# Side-chain changes in a nanobody against UPF0102 protein HRUBRA_02194

The site on the bacterial UPF0102 protein HRUBRA_02194 posed a problem of mixed chemistry: a binder had to cover a largely nonpolar stretch of helix, strand and loop while accommodating the charged arginines around it. All structures and binding effects described here were inferred by computation, not observed in experiments.

Target sequence: MPNGDDYEAATARWLAARGSRILTRNYRCRAGELDIVALAGGQLRFVEVRARSNPRFASAAASVDARKQDRLRRTAAHFLACRWRGAMPPCRFDVVVWEPDAQSGKLRPRLIENAF

Starting nanobody: QVQLVETGGGLVQAGGSLRLSCAASGRTISNFIIAWFRQAPGTEREFVALIDADGGTDYADSVKGRFVISRDNDKNMAYLQMNSLKSEDTAIYYCGAYRIGPGSGGKGYEPLAYWGQGTQVTVSS

In silico complex, binder last:
Amino acid sequence: MPNGDDYEAATARWLAARGSRILTRNYRCRAGELDIVALAGGQLRFVEVRARSNPRFASAAASVDARKQDRLRRTAAHFLACRWRGAMPPCRFDVVVWEPDAQSGKLRPRLIENAF
Amino acid sequence: QVQLVETGGGLVQAGGSLRLSCAASGRTISNFIIAWFRQAPGTEREFVALIDADGGTDYADSVKGRFVISRDNDKNMAYLQMNSLKSEDTAIYYCGAYRIGPGSGGKGYEPLAYWGQGTQVTVSS
């Protein structure tokens, strides 16, 4: 099974195959880190990548607690201030969870739009 | 609404110093990222420095070690101390305030960004 870096790369490829333009990966500032920043349909999507071998945790965005959510929002604002040029776009925060498929047991990605 | 006003620009000799101020009104900016940008004639706006709500800073490579950004949340102010000025620092300097806020109707997020009108800095050789 891929390690954490492998899941992030797999997610970026998966999003790109579905029409997203990957702008950056692993954007860091003092406030935190953004795993993937993608653009689709004029909307910025800040994507957190999670890998769960236990299906009990796959249904919850609970792994992004309130403090992490705040750090992600602040890091996204930092990205916009430093890296974005032009009119301010709408944005959202998504989670991609790699979890076992109920039928095959293989880890598959599942997108949780507007996770918070 | 947030209104931002830059002051402190002017004419200075190379090697000199200036301190720019960014005054905010309308609402507190304590939870905003404050950033300085600059634009010289015939160029695109260039990132200079930022300070986040908890005091973390970042700088463009061209100004590292010479410029210091700071904020005073009690006064709703931010500052850019510019030292060892060079002729290539000549530009209009803009203050911006940035925050991610919820979108209308609770769907997604809409960034909030406000800019001032700018203050001219001219560095003579």

Residues were numbered sequentially along each chain, not by an antibody convention. Every change was made in the nanobody and compared with the baseline, the best design up to that round.

## Tyr98→Trp and Pro111→Ala

Both changes fell in CDR3, where Tyr98 lay against target Ala81 and Met88, and Pro111 against target Leu80, Met88, Pro89 and Cys91. The modelled interaction got stronger, and the pair entered the baseline. Trp98 covered target Leu80 and Ala81, while Ala111 kept only Met88. The larger ring may have used space that proline vacated, but neither change could be credited alone.

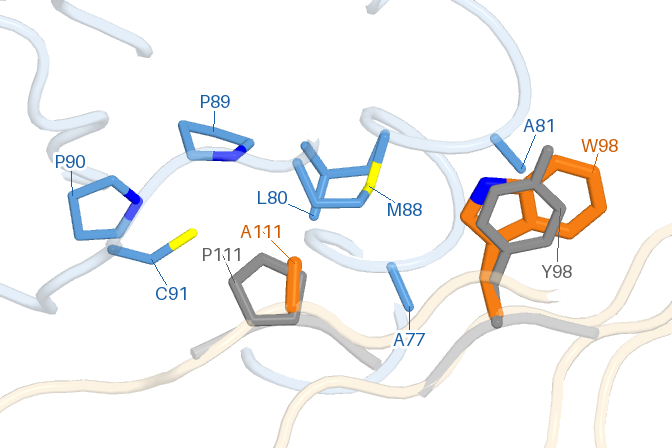
Tyr98→Trp and Pro111→Ala near target Leu80, Ala81 and Met88, with old side chains gray, new ones orange and target residues blue. Throughout, dashed lines are the polar contacts of just the one model drawn; the text counts only contacts that most of the models share.

## Ile100→Val

In CDR3, Ile100 touched target Phe46, Ala76, Ala77, Leu80 and Phe93. Predicted affinity was higher with valine, which was kept. Val100 retained target Ala76, Ala77 and Phe93, suggesting that a shorter branched side chain fitted more comfortably between helix and strand.

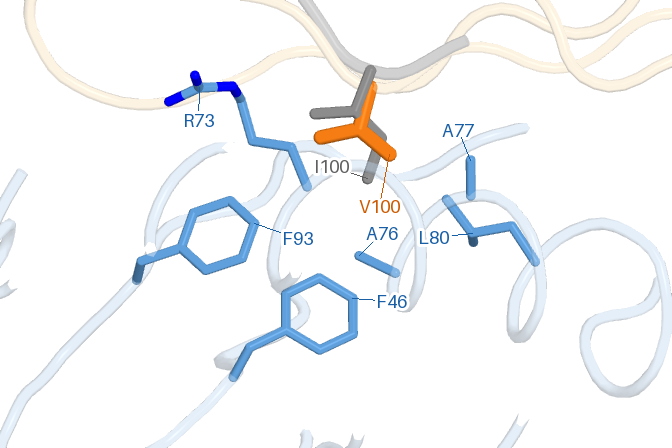
Ile100→Val beside target Ala76, Ala77 and Phe93.

## Ala111→Ile

Ala111 rested on target Met88. With isoleucine, the design was predicted to bind far worse, so alanine stayed. Ile111 reached target Leu80, Met88, Pro89 and Cys91, but the added bulk probably crowded a surface shared with the binder's Trp98.

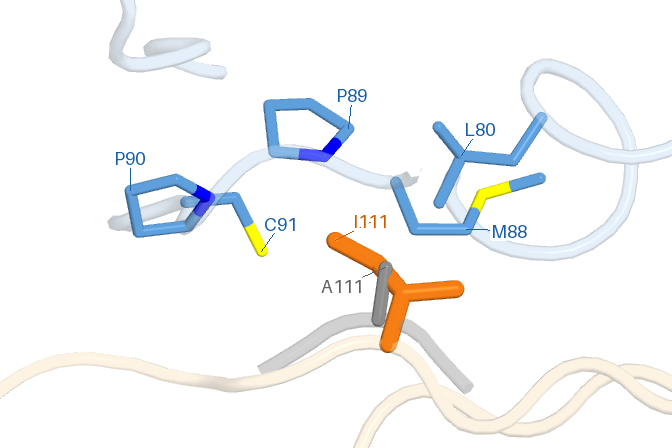
Ala111→Ile among target Leu80, Met88, Pro89 and Cys91.

## Leu112→Asn

Leu112, in CDR3, only grazed target Met88. Asparagine was predicted to diminish binding and was discarded. It made equally little contact, but the salt bridge from framework Glu44 to target Arg85 disappeared. A polar amide may have unsettled the loop.

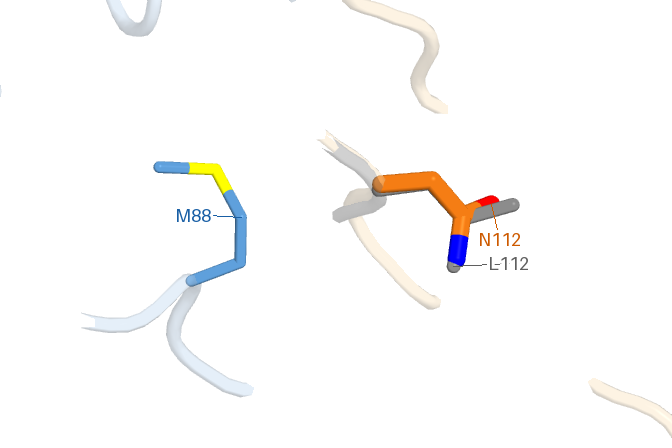
Leu112→Asn near target Met88.

## Thr57→Val

In CDR2, Thr57 hydrogen-bonded through its backbone to target Arg30. Replacing it left predicted affinity essentially unchanged, and the baseline stood. Val57 merely brushed that arginine, while binder Ala111 picked up target Leu80. The hydrogen bond appeared dispensable.

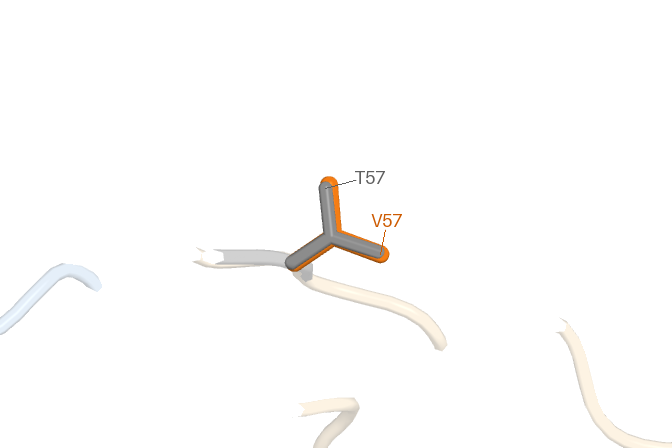
Thr57→Val, with no target residue close enough to be drawn.

## Ala113→Val

Ala113, in CDR3, sat against target Met88. The modelled interaction got weaker with valine, which was dropped. Val113 still met that methionine, and binder Glu44 lost its salt bridge to target Arg85. Branching close to the backbone perhaps fitted poorly while offering nothing new.

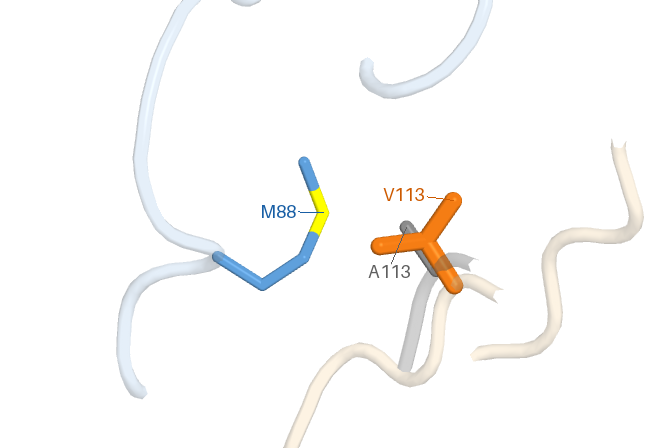
Ala113→Val against target Met88.

## Ala113→Arg

The same alanine, touching target Met88, was next replaced by arginine. This change was predicted to boost binding and was carried forward. Arg113 kept that contact and hydrogen-bonded to the backbone of target Gly86, while binder Ala111 gained target Leu80. A long, flexible side chain could plausibly lie along methionine and still reach a backbone carbonyl. The Glu44 salt bridge vanished here too, so its loss alone did not explain the valine result.

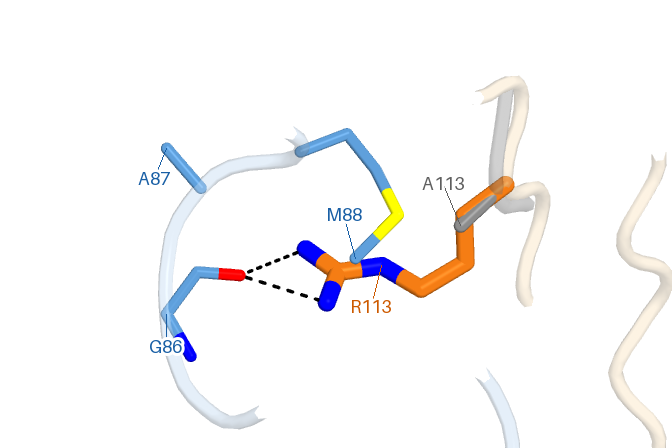
Ala113→Arg beside target Gly86, Ala87 and Met88.

## Tyr109→Phe

Tyr109, in CDR3, touched target Arg73, Cys91, Phe93 and Phe116, hydrogen-bonded to Arg73, and shared a backbone hydrogen bond with Cys91. Predicted affinity was far lower with phenylalanine, and tyrosine remained. Phe109 lay on target Cys91, Arg92 and Phe93 without either hydrogen bond. Binder Pro102 gained target Arg73, while Ala111 left target Leu80 and Met88. A bulky ring may have been costly without its polar anchor.

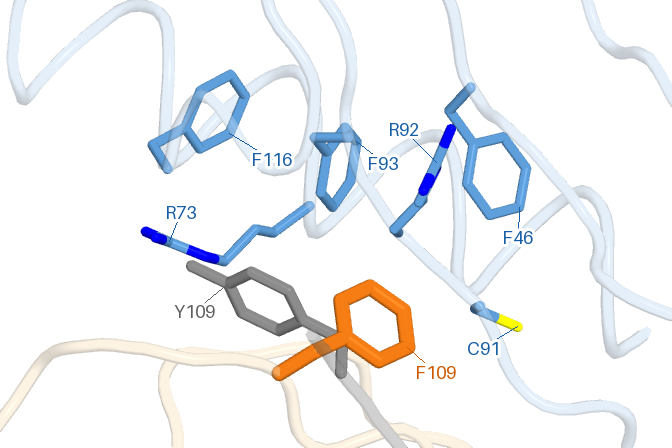
Tyr109→Phe near target Arg73, Cys91, Arg92 and Phe93.

## Leu50→Val and Tyr109→Lys

Leu50, in CDR2, rested on target His78, while Tyr109 bridged target Arg73 and the strand around Cys91. The double variant was predicted to bind about as well as the baseline and was not adopted. Val50 touched target His78 and Cys82. Lys109 lay along target Cys91, Arg92, Phe93 and Phe116, hydrogen-bonding to the Phe116 backbone. That bond may have replaced tyrosine's, although the two changes could also have offset each other.

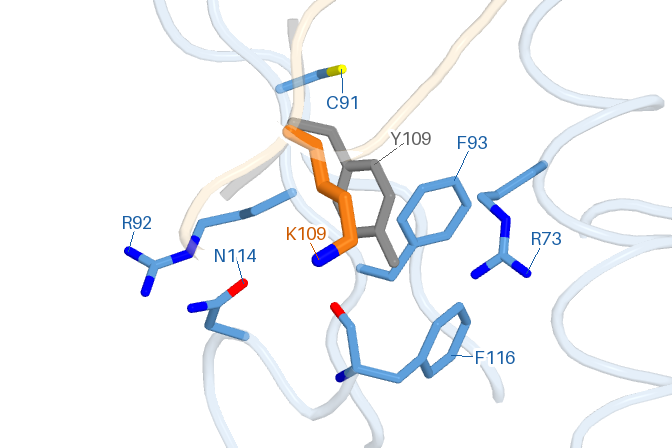
Tyr109→Lys near target Cys91, Arg92, Phe93 and Phe116.

## Tyr109→Val

Tyr109, still hydrogen-bonded to target Arg73 and Cys91, was then exchanged for valine. The design was predicted to bind better and became the baseline. Val109 met target Cys91, Arg92 and Phe93, binder Val100 and Pro102 settled against target Arg73, and Ala111 drew away from target Leu80 and Met88. Phenylalanine had given nearly the same contacts, so these did not explain the difference. Possibly a compact side chain fitted the strand without needing a polar anchor.

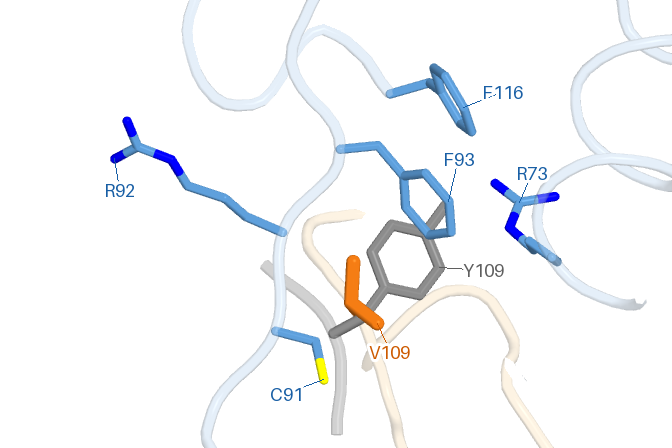
Tyr109→Val near target Cys91, Arg92 and Phe93.

## Leu112→Ala

Leu112 still scarcely reached target Met88. Shortening it made no appreciable difference to predicted affinity, and leucine was retained. Ala112 remained peripheral, though binder Ala111 gained target Cys91. Bulk seemed unnecessary at position 112.

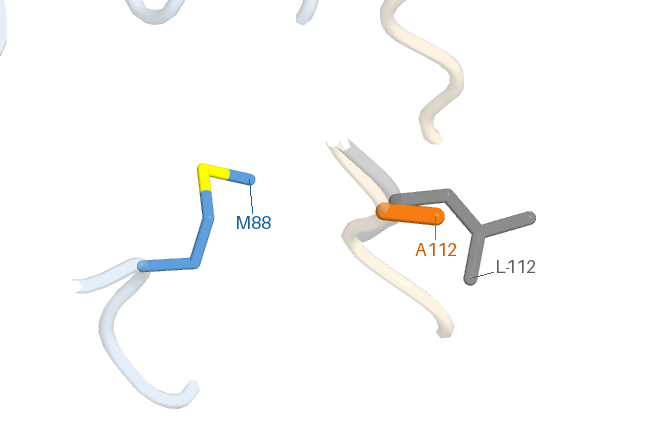
Leu112→Ala near target Met88.

## Asp58→Thr

Asp58, in CDR2, lay at the fringe of target His78. The modelled interaction held steady with threonine, leaving the baseline unaltered. Thr58 was just as marginal, suggesting that the negative charge had contributed little.

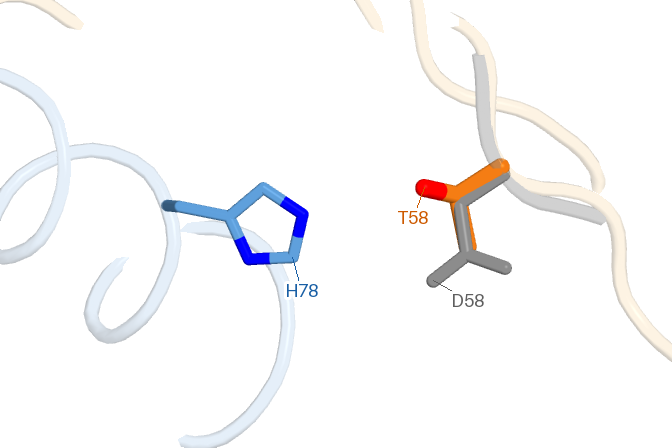
Asp58→Thr near target His78.

## Trp98→His

Trp98 covered target Leu80 and Ala81. Histidine was predicted to diminish binding sharply and was rejected. His98 kept only Ala81, and new contacts from binder Leu50 to target Cys82 and from Arg113 to the target's Trp84 backbone did not compensate. The smaller, more polar ring probably covered this nonpolar helix face poorly.

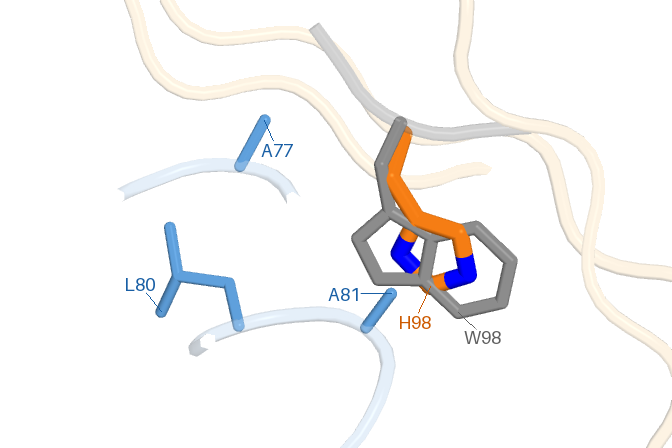
Trp98→His beside target Leu80 and Ala81.

## Asp52→Glu and Ala111→Met

Asp52, in CDR2, skimmed target Arg30, and Ala111 lay just within reach of target Leu80, Met88 and Cys91. Predicted affinity was far lower, and both changes were abandoned. No reliable binding arrangement emerged, so contacts could not be assigned. Crowding at position 111 would have matched the isoleucine result, but glutamate could also have been responsible.

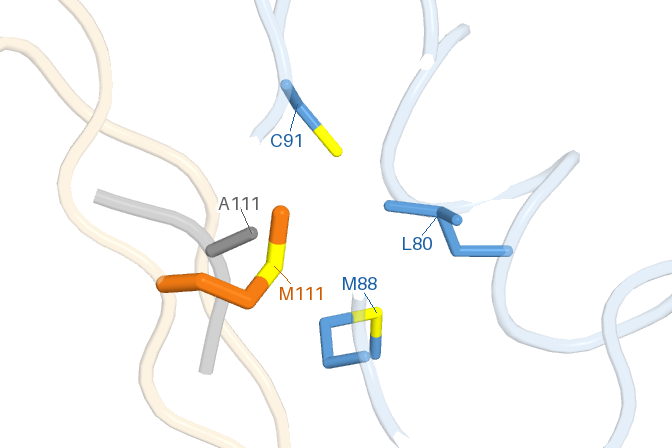
Ala111→Met with target Leu80, Met88 and Cys91.

## Leu112→Ile

Leu112, at the edge of target Met88, was changed to its isomer. The design was predicted to bind neither better nor worse, so leucine stayed. Ile112 hardly touched the target, consistent with a position tolerant of different aliphatic shapes.

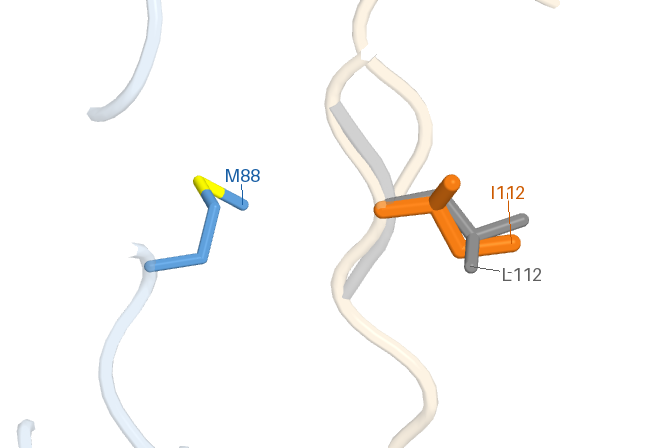
Leu112→Ile near target Met88.

## The resulting design and the preferences of the site

The best design carried Tyr98→Trp, Ile100→Val, Tyr109→Val, Pro111→Ala and Ala113→Arg. It was predicted to bind far better than the starting nanobody, through a confidently modelled interface.

Final nanobody: QVQLVETGGGLVQAGGSLRLSCAASGRTISNFIIAWFRQAPGTEREFVALIDADGGTDYADSVKGRFVISRDNDKNMAYLQMNSLKSEDTAIYYCGAWRVGPGSGGKGVEALRYWGQGTQVTVSS

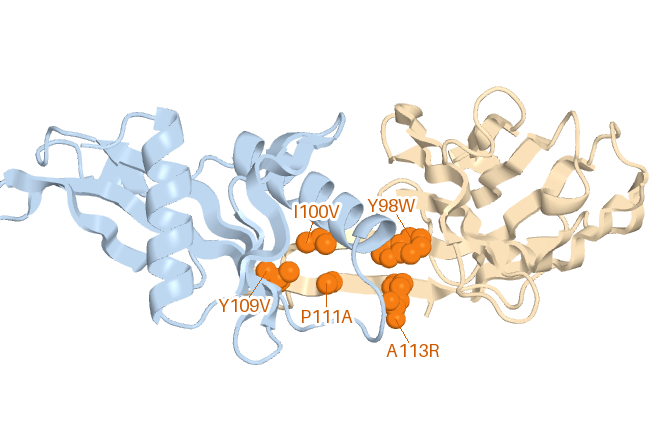
The final complex, with the target pale blue, the binder pale orange and side chains that differ from the start as orange spheres.

The predictions favored an interface carried mainly by CDR3: a broad aromatic at 98 over target Leu80 and Ala81, compact valines at 100 and 109 against the helix and strand, and a long hydrogen-bond donor at 113 reaching the target's Gly86 backbone. Unchanged binder residues supported these, with Ile33 and Leu50 on target His78, Pro102 on target Arg73, and Asp54 salt-bridged to target Arg74. Binder positions 57 and 58 tolerated the changes tried, and 112 accepted aliphatic residues.

The predictions disfavored bulk at binder position 111, histidine at 98, phenylalanine at 109, asparagine at 112 and valine at 113. Overall, they favored side chains sized to the available space over those that simply touched more of the target.